Designing a minibinder for a DUF3848 domain-containing protein

The target is a DUF3848 domain-containing protein from Lachnospiraceae.

Target sequence: MKEHFLDRLYGEYQAFRASVLGCPSAEIFDRCYEIDAVSNFYEILVEKAEVLSEDILGTLLQHKGILSNLYEVWLKKYDSSYSEMQQHVEEEIQKFVKE

Starting binder: PSEAEERRRLRQERIAFYKAAVGIMLDDAENGGDQEEVVDDIFAFFVYYRILAAREGKPGFSIGERLSRLSPAELAELEARHAPVVARARARLS

Backbone model:
């Protein structure tokens, strides 16, 4: 379950990187905040996968676009500190579990 | 100034710094760089800067367990590649 989740998460992260690669330089320049935020969410989730239960990992695997969802919700809520991002990831995982 | 105003000011400074650093990397690539290589450099820069900022004690930065396990050789390579960009970006904003 953990390996499957990490493979899916890596695939989503690589798709995000590919989307940045496909952008003209001016757009990459304007996406700096997004690149930082999505990269941080990826790292947080890789670490969380070590401690999340099989049931939670299974629930998360039913959702496509975990990184994009985290970022979109984040833009509506928060400033940019890494500790606030960690709390945001925990809160959104709990929402997925309760669905 | 309130704590909220200070957080907004610090965020604006961070975004300005990020744009300066990414702009430098993009400008350097215009002189013959591969676009895939410059995008890889940009992503690696943010990994390096997270480590650097956390070590400098900047508010809101910490390294996770995964990054704390990078080998000394991996850290030296990141630093050699990205420390000049950090220095150039800081110089532009000072």
């Amino acid at each position: 379950m953990k390996e499957h989740f990490l493979d899916r998460l890596y695939g989503e992260y690589q798709a995000f990187r590919a989307s940045v690669l496909g952008c003209p330089s001016a757009e990459i320049f304007d996406r700096c905040y997004e690149i930082d935020a999505v990269s941080n969410f990826y790292e947080i989730l890789v670490e969380k996968a070590e401690v999340l239960s099989e049931d939670i990992l299974g629930t998360l695997l039913q959702h496509k676009g975990i990184l994009s969802n985290l970022y979109e919700v984040w833009l509506k809520k928060y400033d940019s500190s890494y500790s606030e991002m960690q709390q945001h990831v925990e809160e959104e995982i709990q929402k997925f579990v309760k669905e | 100034p309130s704590e909220a105003e200070e957080r907004r000011r610090l965020r604006q400074e961070r975004i300005a710094f990020y744009k300066a650093a990414v702009g430098i990397m993009l400008d350097d690539a215009e002189n013959g760089g591969d676009q895939e290589e410059v995008v890889d450099d940009i992503f690696a820069f943010f990994v390096y800067y997270r480590i650097l900022a956390a070590r400098e004690g900047k508010p809101g930065f910490s390294i996770g367990e995964r990054l704390s396990r990078l080998s000394p050789a991996e850290l030296a390579e990141l630093e050699a590649r990205h420390a000049p960009v950090v220095a150039r970006a800081r110089a532009r904003l000072s």

All structures and binding outcomes here are computer predictions, not measurements.

Problem: Is the binder replacement R14K harmful or helpful?

Solution: Helpful, the prediction suggests, and this variant becomes the incumbent, the design to build on and beat. In binder helix 1, lysine keeps arginine's hydrogen bond to the backbone of target S80 but no longer rests against that residue. Binder R50 also moves from target Y82 to N40. These small shifts do not clearly explain the gain.

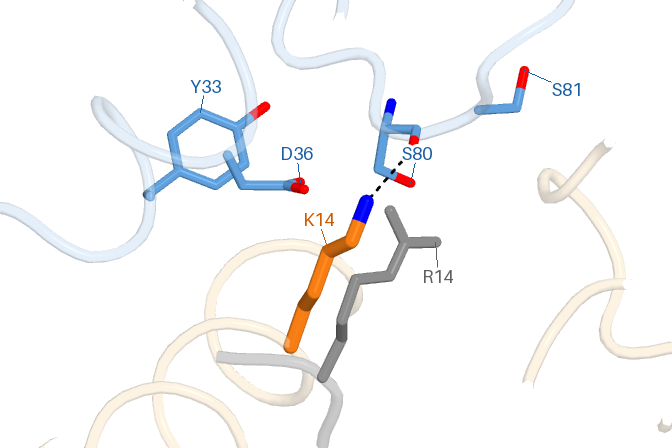
R14K near target Y33, D36, S80 and S81, with the old side chain gray, the new one orange and target residues blue. The close-ups each come from a single predicted structure, whose polar contacts are dashed; the text goes by what most predictions agree on, which may be fewer bonds.

Problem: Is binding gained or reduced with L26M, Q35I, F46A and G60Y?

Solution: Predicted binding is reduced, so the incumbent stays. In binder helix 2, A46 still reaches target D36 but loses C32 and I35, and isoleucine at 35 cannot make glutamine's hydrogen bonds to the target backbone at L21 and C23. Binder Y60 loses a backbone hydrogen bond with target Y82, while M26 trades target F29 for I28. Any of these losses could contribute.

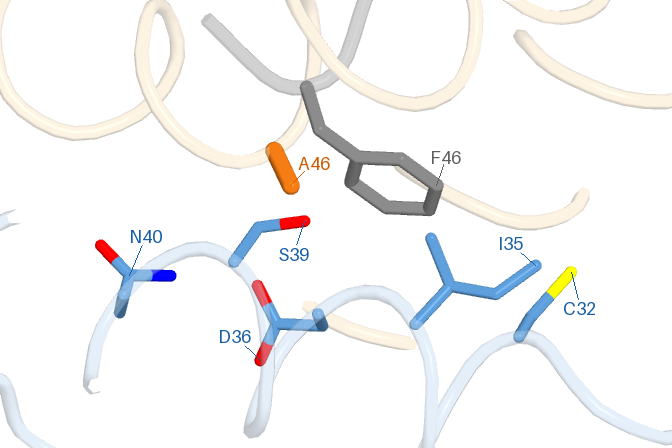
F46A beside target C32, I35 and D36.

Problem: Is the R11Y variant an improvement over the incumbent?

Solution: No, it is predicted to be a large step backward. Arginine at this helix 1 position lies against target Y33 and Y78, whereas tyrosine keeps only Y33. A long, flexible side chain may span those rings better, and its positive charge may suit this acidic target.

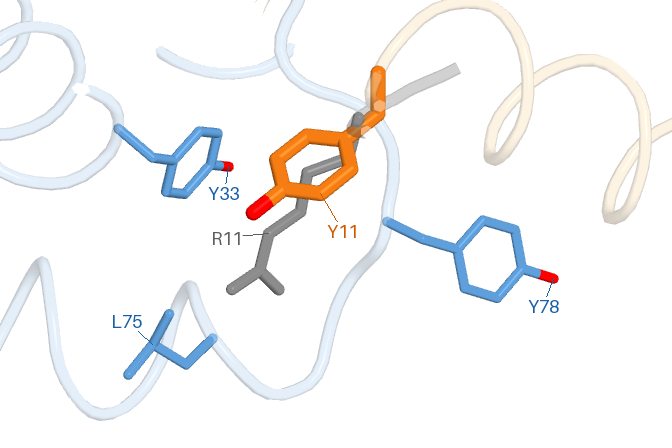
R11Y with target Y33, L75 and Y78.

Problem: How does the combination of V22F, Q35L, F43Y and F46L rate: helps, hurts or neutral?

Solution: It hurts predicted binding badly. In helix 2, binder F43 nestles among target Y13, F16, R17, V20 and I35. Tyrosine loses F16 and V20, perhaps because its hydroxyl fits poorly in this largely nonpolar pocket. Binder L35 loses the hydrogen bonds to the target backbone, and L46 loses target C32, which binder residue 22 still touches. The whole binder also shifts, so no single replacement can be blamed.

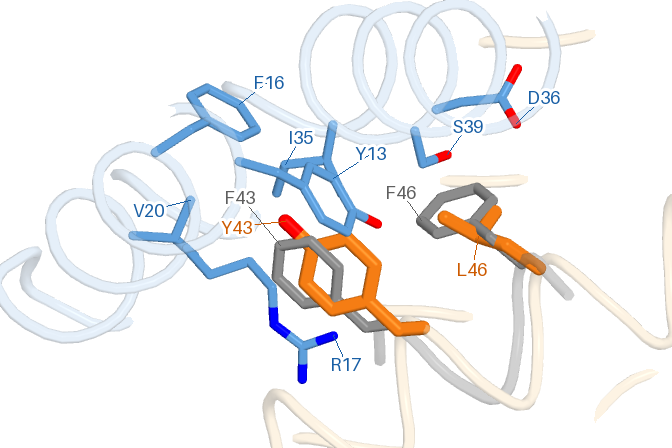
F43Y and F46L among target Y13, F16, R17, V20, I35 and D36.

Problem: Should a variant with G60Y and S62L bind worse than the incumbent?

Solution: Yes, it is expected to bind far worse. Binder G60, in a loop, shares a backbone hydrogen bond with target Y82, which tyrosine gives up to lean on target S81. Binder L62, like the serine before it, only grazes the target. Glycine can adopt backbone shapes that other residues resist, which may matter here, although its replacement is not tested alone.

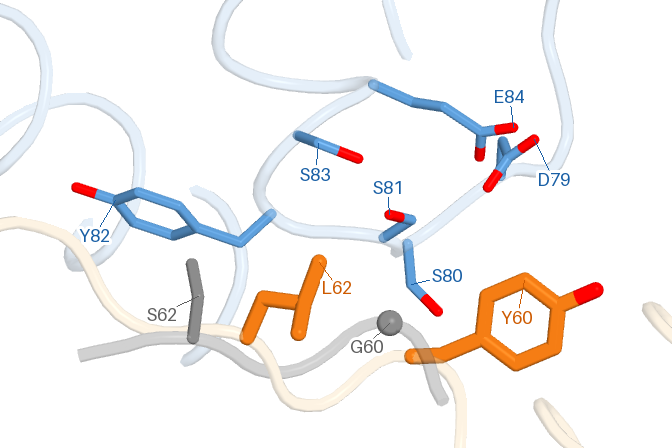
G60Y and S62L beside the target stretch from D79 to E84.

Problem: Do R7P, I15S, Y18K and F43Y together damage binding?

Solution: They do; predicted binding suffers severely. The binder cannot be placed reliably, so its new contacts are unknown. In the incumbent, binder R7 forms a salt bridge with target D79, I15 touches target Y33, Y18 hydrogen-bonds to target D36, and F43 fills the pocket. Altering all of these, while putting a proline into helix 1, plausibly removes too much support.

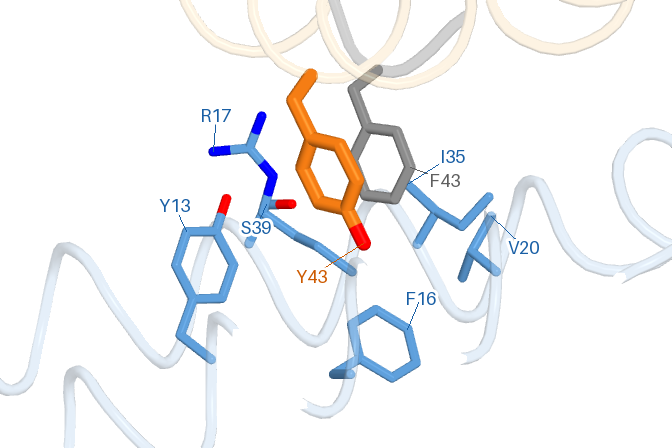
F43Y with target Y13, F16, R17, V20 and I35.

Problem: Is the set R7I, F43V, G60F and E65Y harmful or helpful?

Solution: Very harmful, by the prediction, and again no trustworthy arrangement emerges. Isoleucine cannot reproduce binder R7's salt bridge, and valine is probably too small for the F43 pocket. The backbone hydrogen bonds from binder G60 to target Y82 and from binder E65 to target E47 may also be disturbed, but the effects cannot be separated.

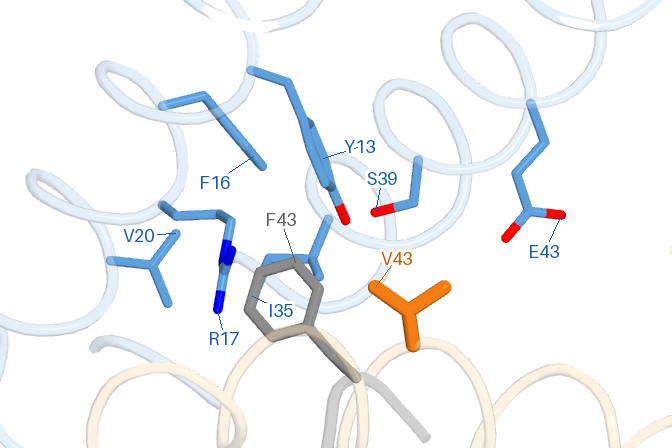
F43V with target Y13, F16, R17, V20 and I35.

Problem: Is binding gained or reduced with A83G?

Solution: Reduced, as computed. Neither residue at this site in binder helix 4 makes lasting contact with the target, so contacts do not explain the result. Alanine favors helices much more than glycine does, so the replacement may loosen the binder's own fold.

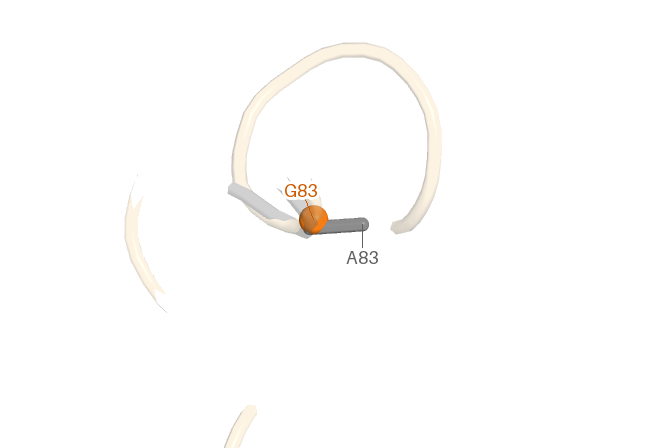
A83G, with no target residue close enough to be drawn.

Problem: Does the F43Q variant improve on the incumbent?

Solution: No, modelled binding takes a large step backward. Glutamine hydrogen-bonds to target Y13, R17 and S39, but of the ring's nonpolar contacts it keeps only target I35. Binder G60 also loses its bond to target Y82. This variant isolates position 43, and it suggests that new hydrogen bonds cannot make up for removing a well-buried aromatic ring.

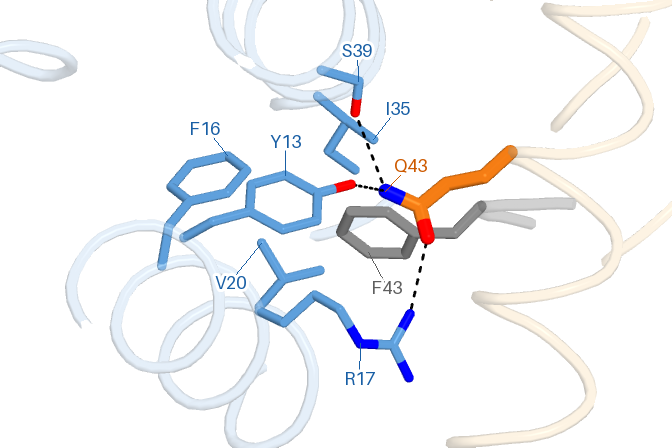
F43Q among target Y13, F16, R17, V20, I35 and S39.

Problem: How do Q35R, F46L, E65P and R66L rate together: helpful, hurtful or neutral?

Solution: They help predicted binding, and all four pass into the new incumbent. Binder R35 keeps the hydrogen bond to the backbone of target C23 and trades L21 for a hydrogen bond to S25. Binder L46 holds target I35 and D36 but releases C32. In helix 3, P65 rests against target E47 in place of a backbone hydrogen bond, and L66 gives up arginine's contacts, including a salt bridge with target E43.

Helix 1 resettles too: binder Y18 meets target I35, and binder K14, no longer bonded to target S80, pairs with target D36. The credit belongs to the set as a whole.

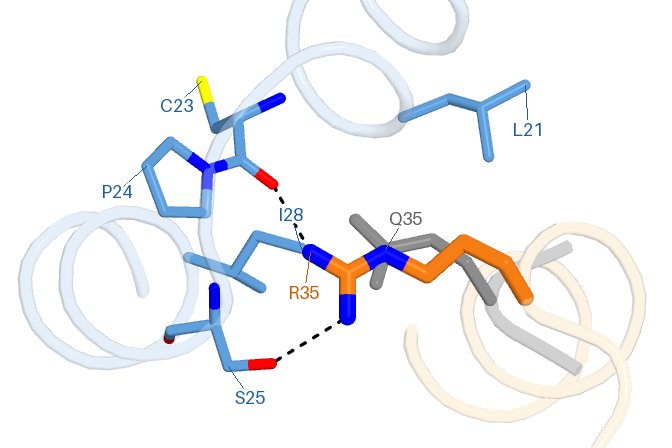
Q35R near target L21, C23 and S25.

Problem: Should the variant with K14Q and L46F bind worse than the incumbent?

Solution: Yes, far worse in the prediction. Neutral Q14 loses lysine's salt bridge with target D36 and has no stable partner, while binder F46 regains target C32. Since phenylalanine serves at 46 in earlier incumbents, the lost charge pair is the likelier cause, though that remains an inference.

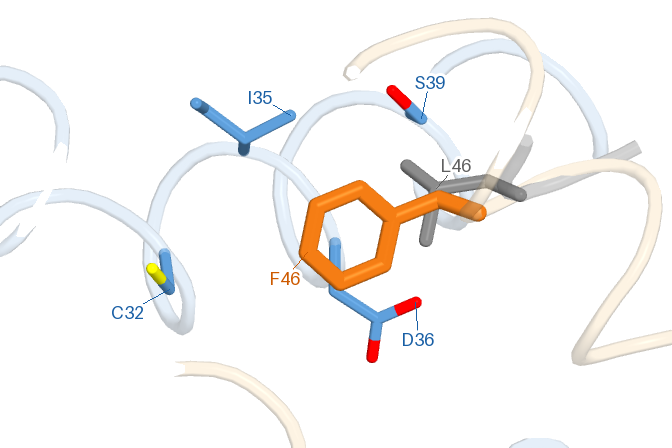
L46F beside target C32, I35 and D36.

Problem: Do E30A and R35Q damage binding?

Solution: They don't; computed binding is about the same, and the incumbent stays. Binder E30, in helix 1, only brushes target S25, so alanine has little to lose. Binder Q35 replaces arginine's hydrogen bonds to target C23 and S25 with one to the backbone of L21. Either hydrogen-bond donor seems to suit this edge of the target.

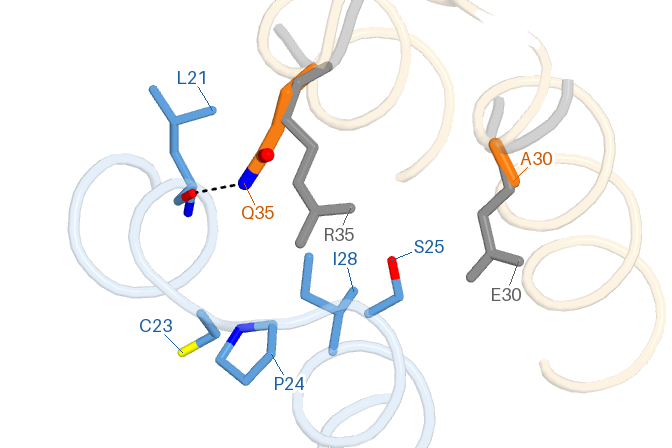
R35Q and E30A near target L21, C23 and S25.

Problem: Is L67T harmful or helpful?

Solution: Harmful, going by the prediction. Binder L67, in helix 3, has no persistent target contact, whereas threonine hydrogen-bonds to target E43 through both backbone and side chain. Helix 1 shifts its contacts, however: binder R7 and R11 gain partners, while I15, Y18 and K19 lose touch with target D36, I35 and C32, respectively. Those losses may outweigh the new bonds.

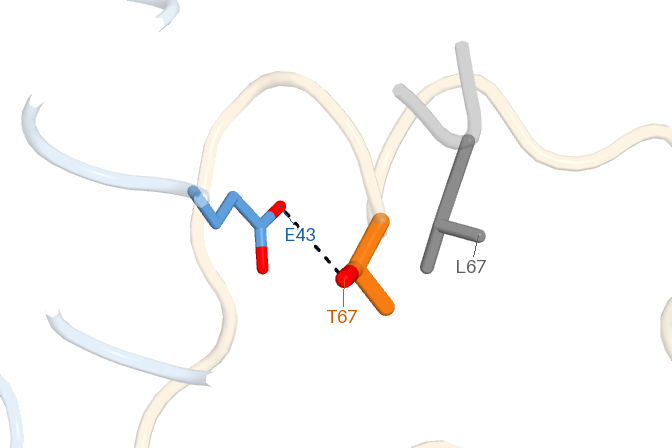
L67T beside target E43.

Problem: Is binding gained or reduced with R35L and L46E?

Solution: Modelled binding is greatly reduced. Binder L35 touches target L21, but its side chain cannot hydrogen-bond to C23 or S25. Binder E46 loses target I35 and brings a negative charge close to target D36, and the binder shifts position. Both the repulsion and the missing hydrogen bonds are plausible causes.

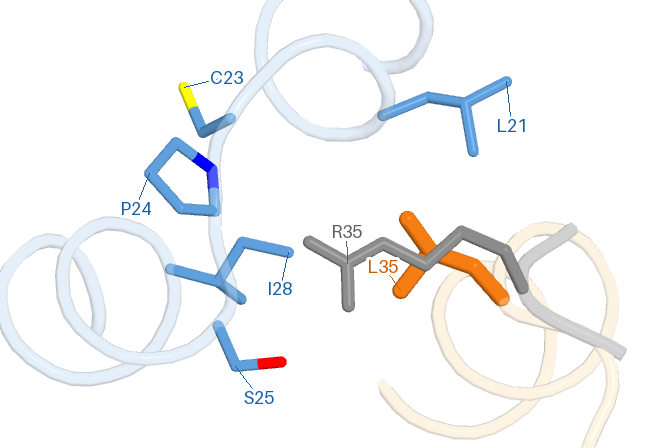
R35L near target L21, C23 and S25.

Problem: Is the variant with K58R and L66R an improvement over the incumbent?

Solution: No, it is a predicted step backward. Binder loop residue 58 has no regular target partner either way. Binder R66 restores the salt bridge with target E43, but K14 loses its own with target D36, and Y18 leaves target I35. As with L67T, a gain at target E43 may come at the expense of helix 1's fit.

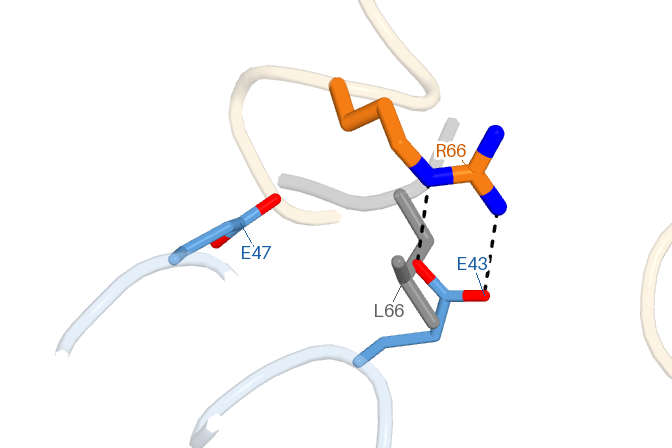
L66R near target E43 and E47, with the old binder laid onto the new pose.

Problem: How does the pair A4E and E36R rate: helps, hurts or neutral?

Solution: It helps predicted binding, and both replacements are kept. Binder residue 4, in helix 1, makes no sustained target contact before or after, and binder R36, in helix 2, lies against target L21 just as glutamate does. The contacts therefore leave the gain unexplained. Arginine may complement the target's overall negative charge, or glutamate may stabilize the start of helix 1.

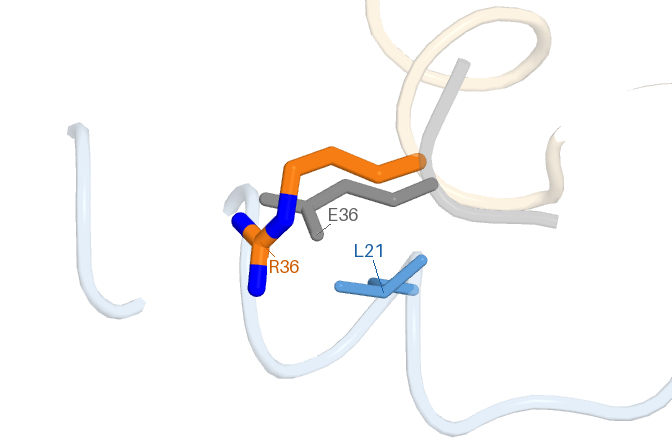
E36R beside target L21.

This last variant is the best overall and is predicted to bind far better than the start. It carries A4E, R14K, Q35R, E36R, F46L, E65P and R66L.

Final binder: PSEEEERRRLRQEKIAFYKAAVGIMLDDAENGGDRREVVDDIFAFLVYYRILAAREGKPGFSIGPLLSRLSPAELAELEARHAPVVARARARLS

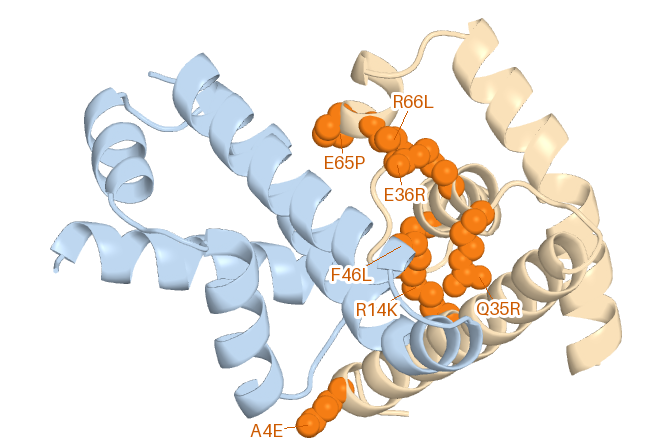
The whole final complex, with the target pale blue, the binder pale orange and side chains that differ from the start as orange spheres.

The predictions favor a nonpolar center built on binder F43, seated among target Y13, F16, R17, V20 and I35. Every variant that replaces this ring fares far worse. Around it, the best design places binder L46 against target I35 and D36, binder V39 against target L21, and binder I15, Y18, K19, V22 and L26 along the target stretch from S25 to D36.

Beyond that center, they favor lysine at binder position 14, facing target D36, arginine over tyrosine at 11, and a hydrogen-bond donor such as arginine or glutamine at 35. The best design also has salt bridges from binder D40, R50 and R69 to target R17, E47 and E43, respectively.

The predictions argue against a polar side chain at binder position 43, glycine at 83 in helix 4, and extra bonds to target E43 that come with lost helix 1 contacts. With less certainty, because the replacements come in groups, they also disfavor a tiny or acidic residue at binder position 46, a nonpolar one at 35, and a bulky ring in place of G60.